Q: What surface of the target does the binder cover?

A: The target is an 8-oxo-dGTP diphosphatase from Tindallia. The binder, a nanobody, covers a loop and neighboring helices near its C-terminus, where hydrophobic side chains lie among acidic ones. All structures and outcomes here are computed, and none is confirmed by experiment.

Q: Here are the sequences, numbered sequentially rather than by an antibody scheme.

Target: MIHVTAAILRNESNKILIARRPPGKNLAGYWEFPGGKIEENESPEESLKRELKEEMNITVEVGKQLGETTHTYDTFTVHLMLYETALLSGDIQLKEHDRMAWVAAEELLDYLMAPADLPMIENLINTD

Starting binder: EVQLVESGGGLVQAGGSLRLSCVASGITGGLKYMAWYRQPPGNERDWVATIFKEIIRYADSVKGRFTVSRDNAKNTLYLQMNSLEPEDTATYYCWDNYHAIWGQGTLVTVSS

A model of the two together, with the target as the first chain:
Amino acid sequence: MIHVTAAILRNESNKILIARRPPGKNLAGYWEFPGGKIEENESPEESLKRELKEEMNITVEVGKQLGETTHTYDTFTVHLMLYETALLSGDIQLKEHDRMAWVAAEELLDYLMAPADLPMIENLINTD
Amino acid sequence: EVQLVESGGGLVQAGGSLRLSCVASGITGGLKYMAWYRQPPGNERDWVATIFKEIIRYADSVKGRFTVSRDNAKNTLYLQMNSLEPEDTATYYCWDNYHAIWGQGTLVTVSS
Repeated sequence: MIHVTAAILRNESNKILIARRPPGKNLAGYWEFPGGKIEENESPEESLKRELKEEMNITVEVGKQLGETTHTYDTFTVHLMLYETALLSGDIQLKEHDRMAWVAAEELLDYLMAPADLPMIENLINTD
Repeated sequence: EVQLVESGGGLVQAGGSLRLSCVASGITGGLKYMAWYRQPPGNERDWVATIFKEIIRYADSVKGRFTVSRDNAKNTLYLQMNSLEPEDTATYYCWDNYHAIWGQGTLVTVSS
């Protein structure tokens, strides 16, 4: 089982950040909430701060867990933990992803979202 | 094991209509997380419409002209395309987002 954290990072218009996976990676061209695999001896909070700094060159504050889900692919299972996240400093620089977008929760379904993220999208739409 | 097969594409005059079908095999529990995409010649694949449980979303460019529906008894997703324009020319793909499976596509050509 792979443990993954992801950020629900909102801007001033209450839109949520998503980013598109680049060519050559698993699920290339799929959109996702930014985050990544939790490393050994790392808390979910530490993981998410590190991933957003590495992927986007931003410093964030990690808030409460908004939910979690498990998604089974053919050969492995992902345990996804979703966190409320606030931008503390920095301008987003895409260091891993090839595109980004700010989207309203109900507009998330307009994007080719990674399968693991789908159950959490339903929750986001239902909670405003 | 899960397989999607699109059909119903073809050549149509501008202003005409087509109905696309996407037949799914190997799926149990119905077609809850499905979408239509299209790839115009020489371009990236563009989102057209999504059916997600009871929520249906359409791209602005097709709103009011295209209607997605499903028949879970037949494991079939439909795209009814009306008032077709040359800009709708593309290969249309069915997508099952839960299984991350694409169909093979069906070509739609709209002549002016």

The first step is I55R/Y98S. The binder's I55, in CDR2, rests on target L109 and I125, and its Y98, in CDR3, on target H71. Does the pair hurt or help binding?

A: It is predicted to help greatly, and becomes the current lead. R55 has no steady partner and S98 only grazes L118, but binder R57 gains a salt bridge to E107 and binder A100 meets P115. Extra positive charge may suit this acidic surface, though the step cannot separate the two changes.

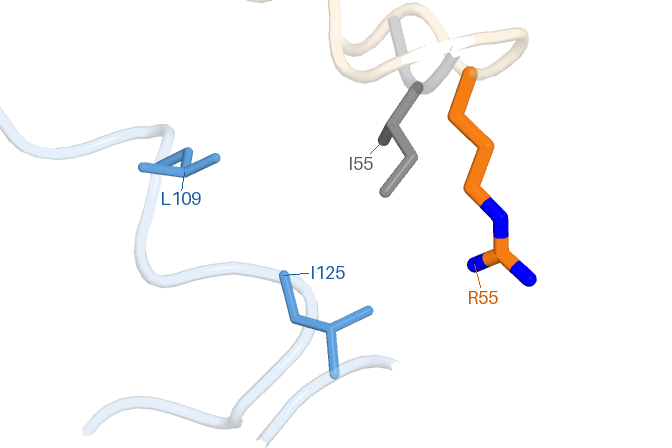
I55R near target L109 and I125, with the old side chain gray, the new one orange and target residues blue. These views use one predicted model apiece and draw its polar contacts as dashes; the text counts only contacts that most of the models share.

Q: How would you rate F52Y? The binder's F52, in CDR2, lies against target L109 and I125.

A: Very harmful, by prediction. Y52 hydrogen-bonds to target E122, while binder Y33 loses its own bond to that glutamate. The added hydroxyl may compete with a useful contact.

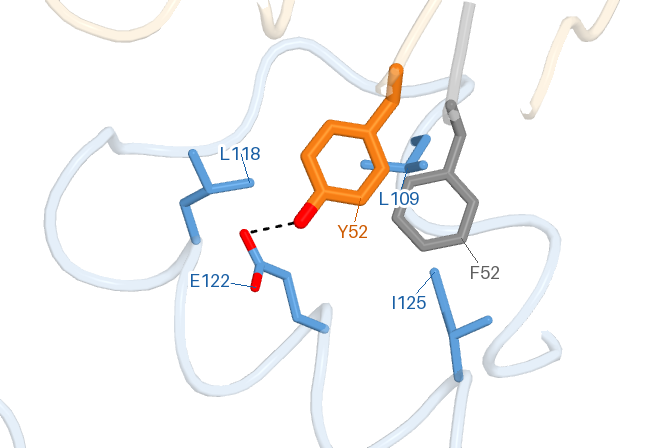
F52Y with target L109, L118, E122 and I125.

Q: Should F52L, at the same spot, bind worse than the current lead?

A: No, it should bind better, and it is carried forward. L52 touches only I125, while binder Y33 reaches L109 and binder T50 hydrogen-bonds to D110. A smaller hydrophobic side chain probably lets its neighbors settle.

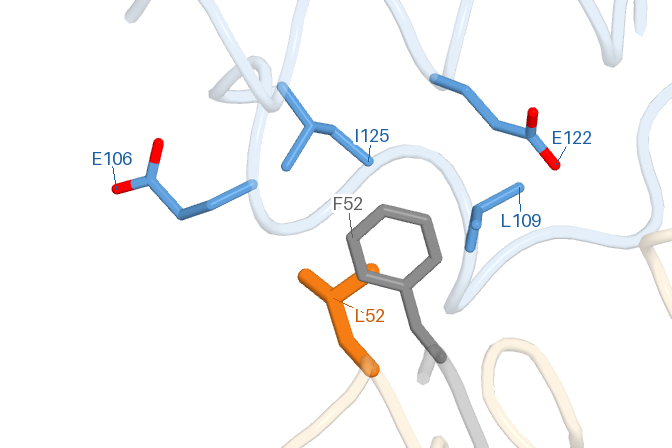
F52L with target E106, L109, E122 and I125.

Q: The binder's N97, in CDR3, contacts target L109 and L118. Could N97G cost some grip?

A: No, the predicted grip is about the same, so the lead stands. G97 just brushes P115 and L118, and the binder shifts, bringing its Y33 onto L118 and P119. New contacts may offset the lost ones.

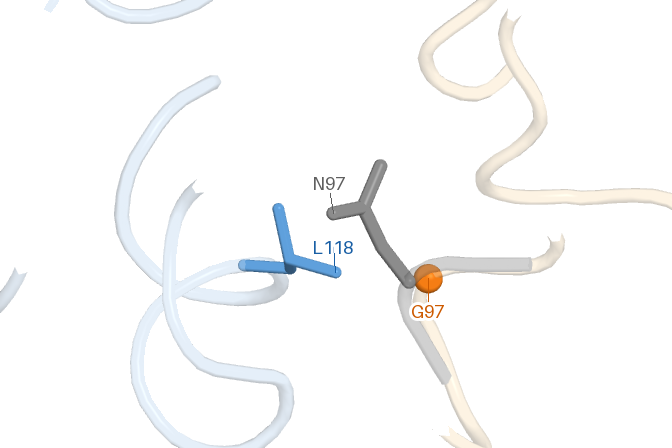
N97G near target L118, with the old binder laid onto the new pose.

Q: Binder Y33, in CDR1, sits on target L109 and E122, and K53, in CDR2, grazes N126. Does Y33L/K53S attach better?

A: No, it is expected to attach far less well, and no reliable binding position emerges. Losing the aromatic ring or the positive charge could be responsible.

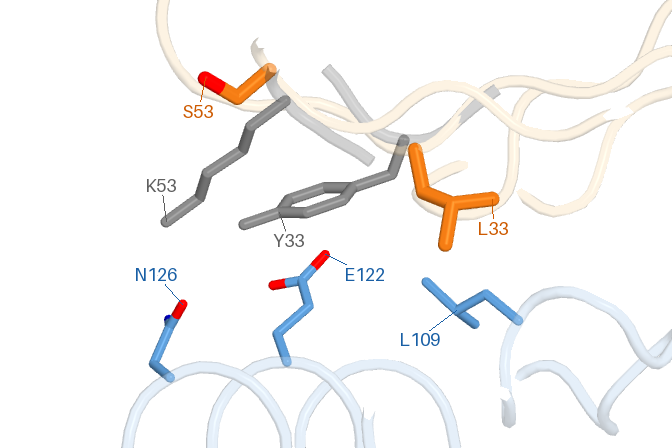
Y33L/K53S laid onto the earlier pose, with target L109, E122 and N126.

Q: Binder R57, in CDR2, leans on target E107 and forms a salt bridge with D110. Does R57N hurt or help?

A: It hurts badly in the prediction, leaving the binder's placement uncertain. Asparagine is shorter and neutral, so it probably cannot replace arginine against these acids.

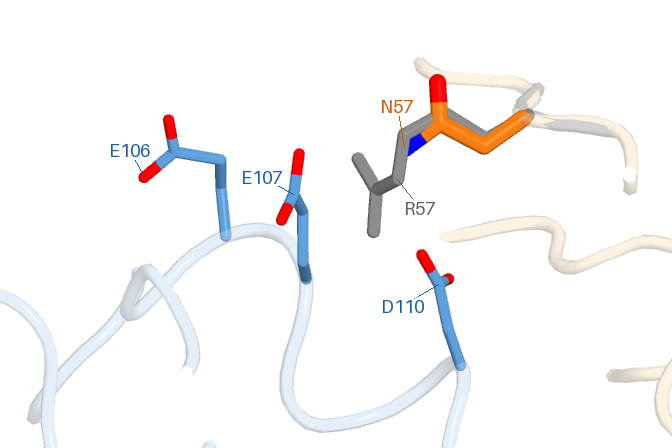
R57N laid onto the earlier pose, with target E106, E107 and D110.

Q: Binder R55 only skims target E106. How do you rate R55M?

A: Most likely very harmful. M55 settles on L109 and I125, but the binder moves and its framework Y37 loses a hydrogen bond to the L112 backbone. The new hydrophobic contact apparently fails to repay the lost charge and altered fit.

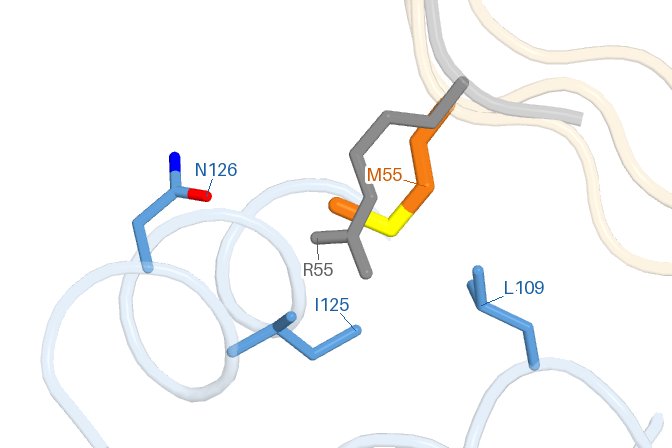
R55M with target L109, I125 and N126, the old binder laid onto the new pose.

Q: Next is Y33R/T50Y. Binder Y33 covers target L109 and E122. T50, in CDR2, touches L109 and hydrogen-bonds to its backbone and to D110. Should this bind worse than the current lead?

A: Yes, it should be far worse, and the complex has no dependable arrangement. Tyrosine may be too large for threonine's place against the loop, but either change could be at fault.

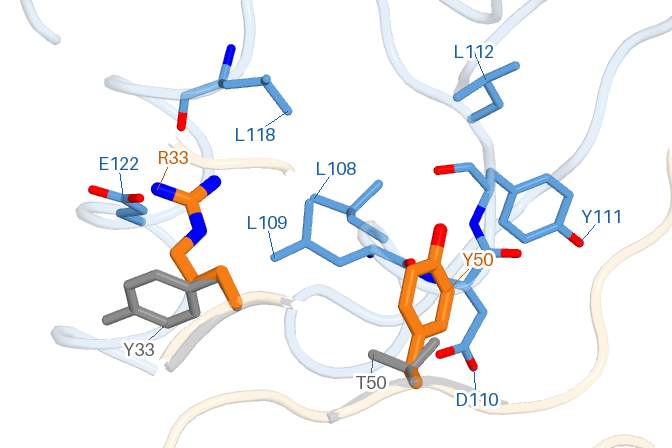
Y33R/T50Y laid onto the earlier pose, with target L108 through L112, L118 and E122.

Q: Could R55N, replacing the binder arginine that skims target E106, cost grip?

A: Yes, the modelled grip loosens greatly, with no trustworthy placement. So slight a contact does not explain that. Since a polar replacement suffers as well as a hydrophobic one, the charge may be what counts.

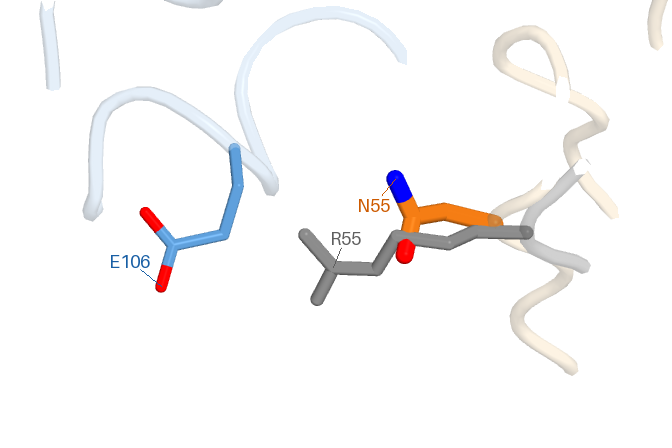
R55N laid onto the earlier pose, with target E106.

Q: Binder S98 has no lasting contact with the target. Does S98G attach better?

A: No, about as before in the prediction, and the lead keeps serine. G98 finds no partner either, and binder Y33 slips off L109. A small residue here seems to contribute little directly.

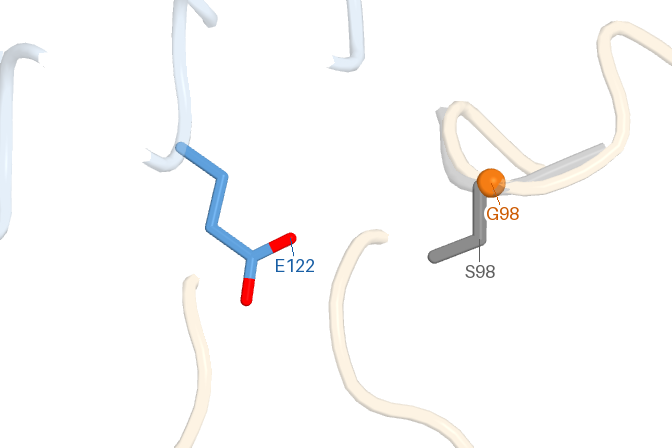
S98G with target E122.

Q: Binder T50 bonds to target D110 and the L109 backbone, and K53 is at the edge of N126. Does T50R/K53H hurt or help?

A: It is predicted to hurt severely, and the binding position becomes uncertain. Arginine might seem a match for D110, but may not fit in threonine's space. Histidine also removes most of the charge at 53, so the cause stays open.

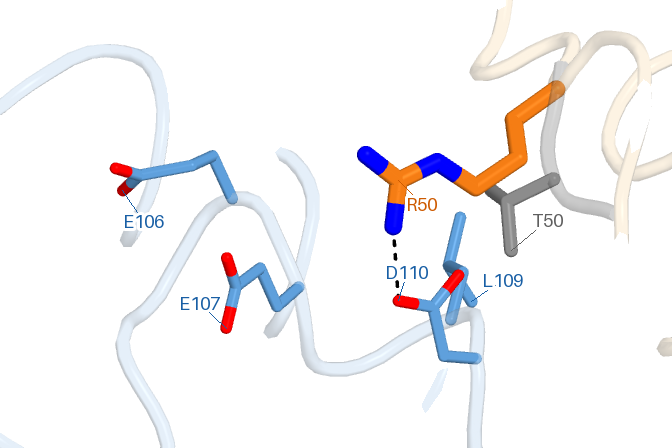
T50R with target E106, E107, L109 and D110.

Q: How would you rate R55I, which returns the binder position beside target E106 to its starting residue?

A: Very harmful, most likely. I55 regains L109 and I125, but the binder shifts and its framework E44 loses the salt bridge to R20. This isolates position 55 and suggests that arginine contributed to the first step's gain, although residue 52 has since changed.

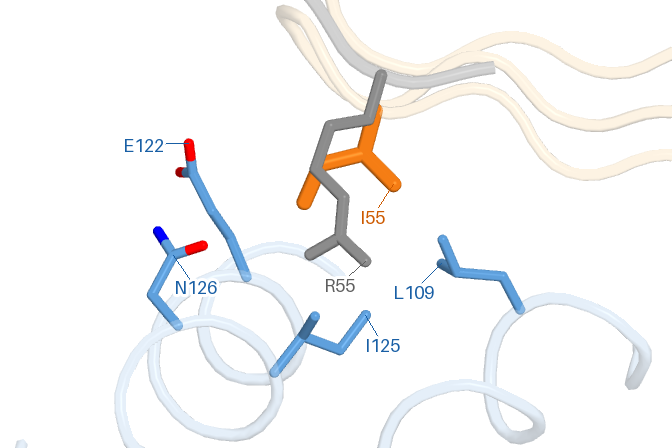
R55I with target L109, E122, I125 and N126, the old binder laid onto the new pose.

Q: Should Y33V alone, at the binder tyrosine on target L109 and E122, bind worse than the current lead?

A: Yes, it should bind much worse. V33 keeps L109 but no longer reaches E122, and binder T50 loses its packing on L109 and its bond to D110. Tyrosine's long ring probably spans both target residues and steadies nearby contacts.

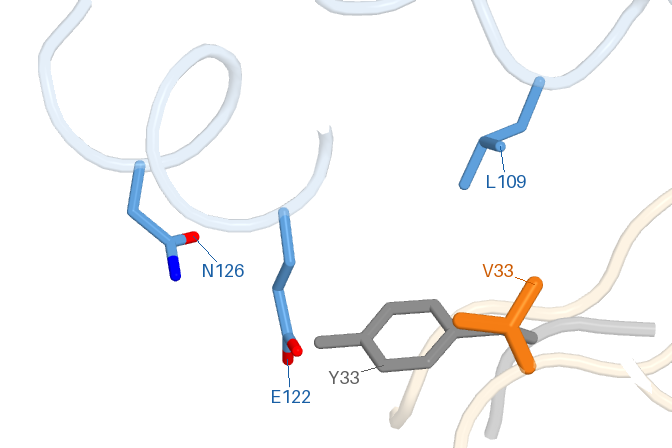
Y33V with target L109, E122 and N126.

Q: Could R55Y, in place of the binder's light touch on target E106, cost grip?

A: Yes, a great deal of the predicted grip. Y55 lies on I125 and hydrogen-bonds to N126, yet the binder moves and the salt bridge from its E44 to R20 breaks. More contacts at 55 again seem a poor trade for the charge.

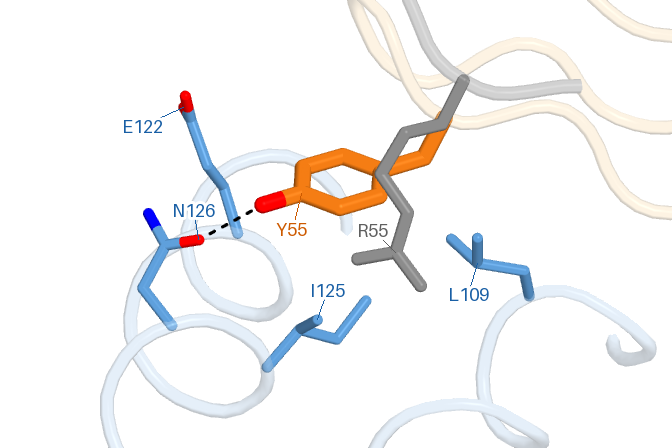
R55Y with target L109, E122, I125 and N126, the old binder laid onto the new pose.

Q: Binder N97 rests on target L109 and L118. Does N97W attach better?

A: Yes, it is expected to, and it becomes the current lead. W97 keeps both leucines and adds a hydrogen bond to the M113 backbone, while binder W95 gains P115. Glycine made little difference here, so asparagine probably underused a hydrophobic patch that the indole ring fills.

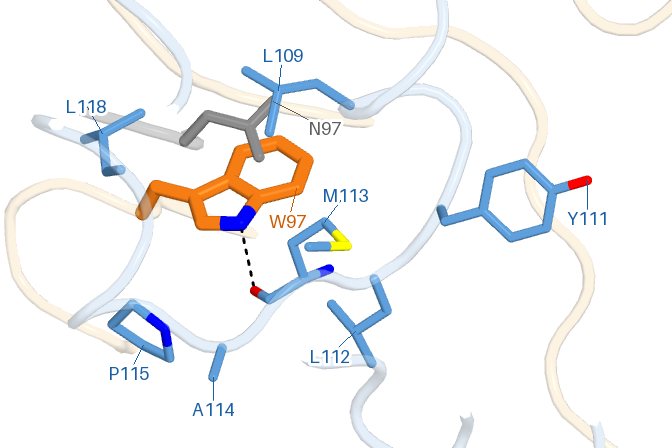
N97W with target L109, Y111 through P115, and L118.

Q: Binder R57 now forms salt bridges with both target E107 and D110. Does R57F hurt or help?

A: It hurts greatly in the model, which cannot place the binder with confidence. Phenylalanine has bulk, but offers these carboxylates neither charge nor hydrogen bonds.

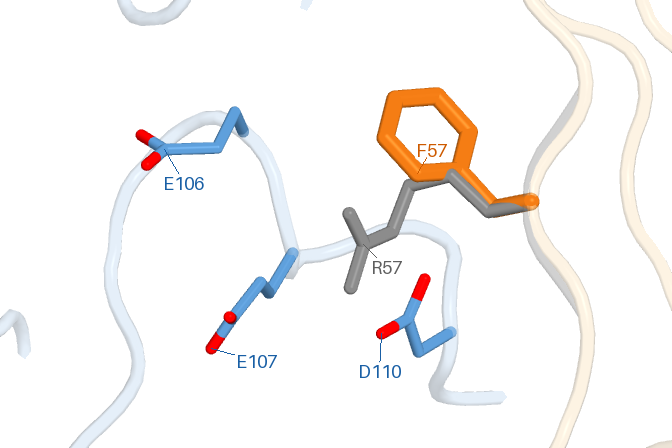
R57F laid onto the earlier pose, with target E106, E107 and D110.

Q: How do you rate R57N, replacing those same salt bridges, now that the binder carries W97?

A: Harmful, most likely, though less so than before. N57 touches and hydrogen-bonds to D110, but both salt bridges go, as does the bond from binder W97 to M113. The tryptophan may help hold the binder in place without making up for the charge.

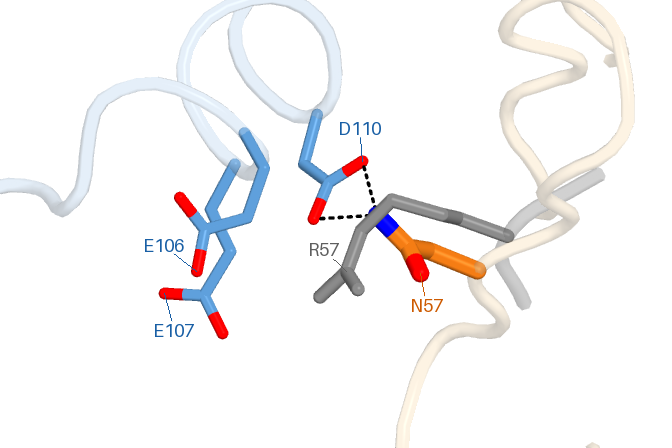
R57N with target E106, E107 and D110.

Q: Binder T50 touches target L109 and bonds to its backbone. W95, in CDR3, lies against Y30, L112 and P115. Should T50I/W95Y bind worse than the current lead?

A: Yes, far worse by prediction. I50 still touches L109 but has no hydroxyl for the bond, and Y95 keeps only L112. Binder Y37 also loses L112, and binder E44 loses R20. Either change could have unsettled the fit.

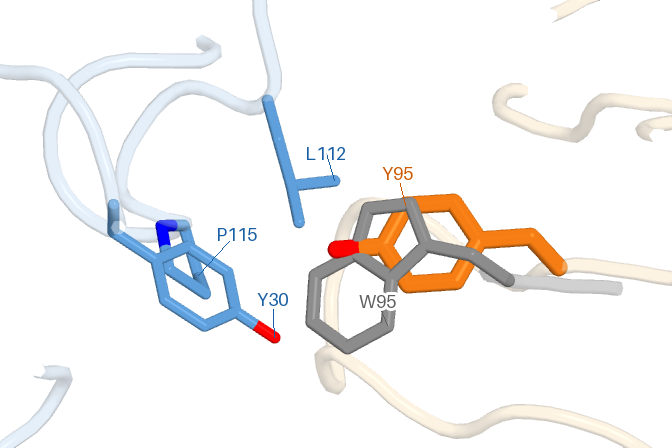
W95Y with target Y30, L112 and P115.

Q: Which design comes out best?

A: The one carrying F52L/I55R/N97W/Y98S, predicted to bind far better than the start, with a confidently modelled interface.

Its sequence: EVQLVESGGGLVQAGGSLRLSCVASGITGGLKYMAWYRQPPGNERDWVATILKERIRYADSVKGRFTVSRDNAKNTLYLQMNSLEPEDTATYYCWDWSHAIWGQGTLVTVSS

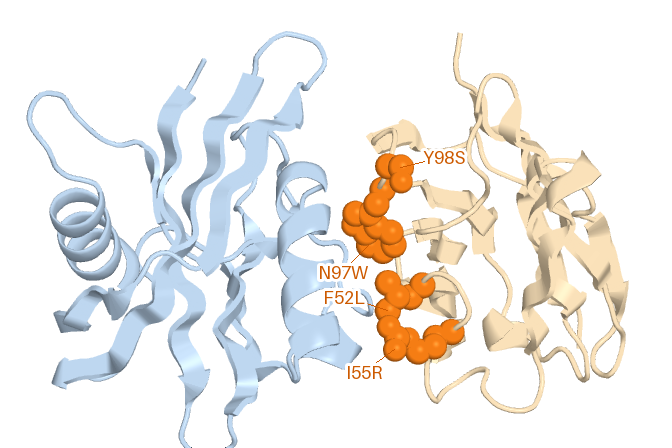
The whole final complex, with the target pale blue, the binder pale orange and side chains that differ from the start as orange spheres.

Q: What does this target want from a binder?

A: The predictions favor aromatic cover for its hydrophobic center. Binder W97 lies on target L109 and L118 and bonds to the M113 backbone, W95 covers Y30, L112 and P115, and Y33 spans L118 and E122. Leucine is preferred to either aromatic tried at binder position 52, against target I125.

At the acidic edge they favor arginine, both at binder 57, which pairs with target E107 and D110, and at 55, despite its scant contact. The framework also carries the interface, with binder Y37 and W102 on target L112, W47 on D110, and E44 paired with R20. Small, polar T50 bonds to the target's L109 backbone and looks worth keeping, though it and W95 are only ever changed in pairs. Position 98 accepts serine or glycine.

The predictions argue against neutral residues at binder 55 or 57, tyrosine at 52 and shrinking Y33, and they warn against judging a change by its own new contacts while overlooking those its neighbors lose.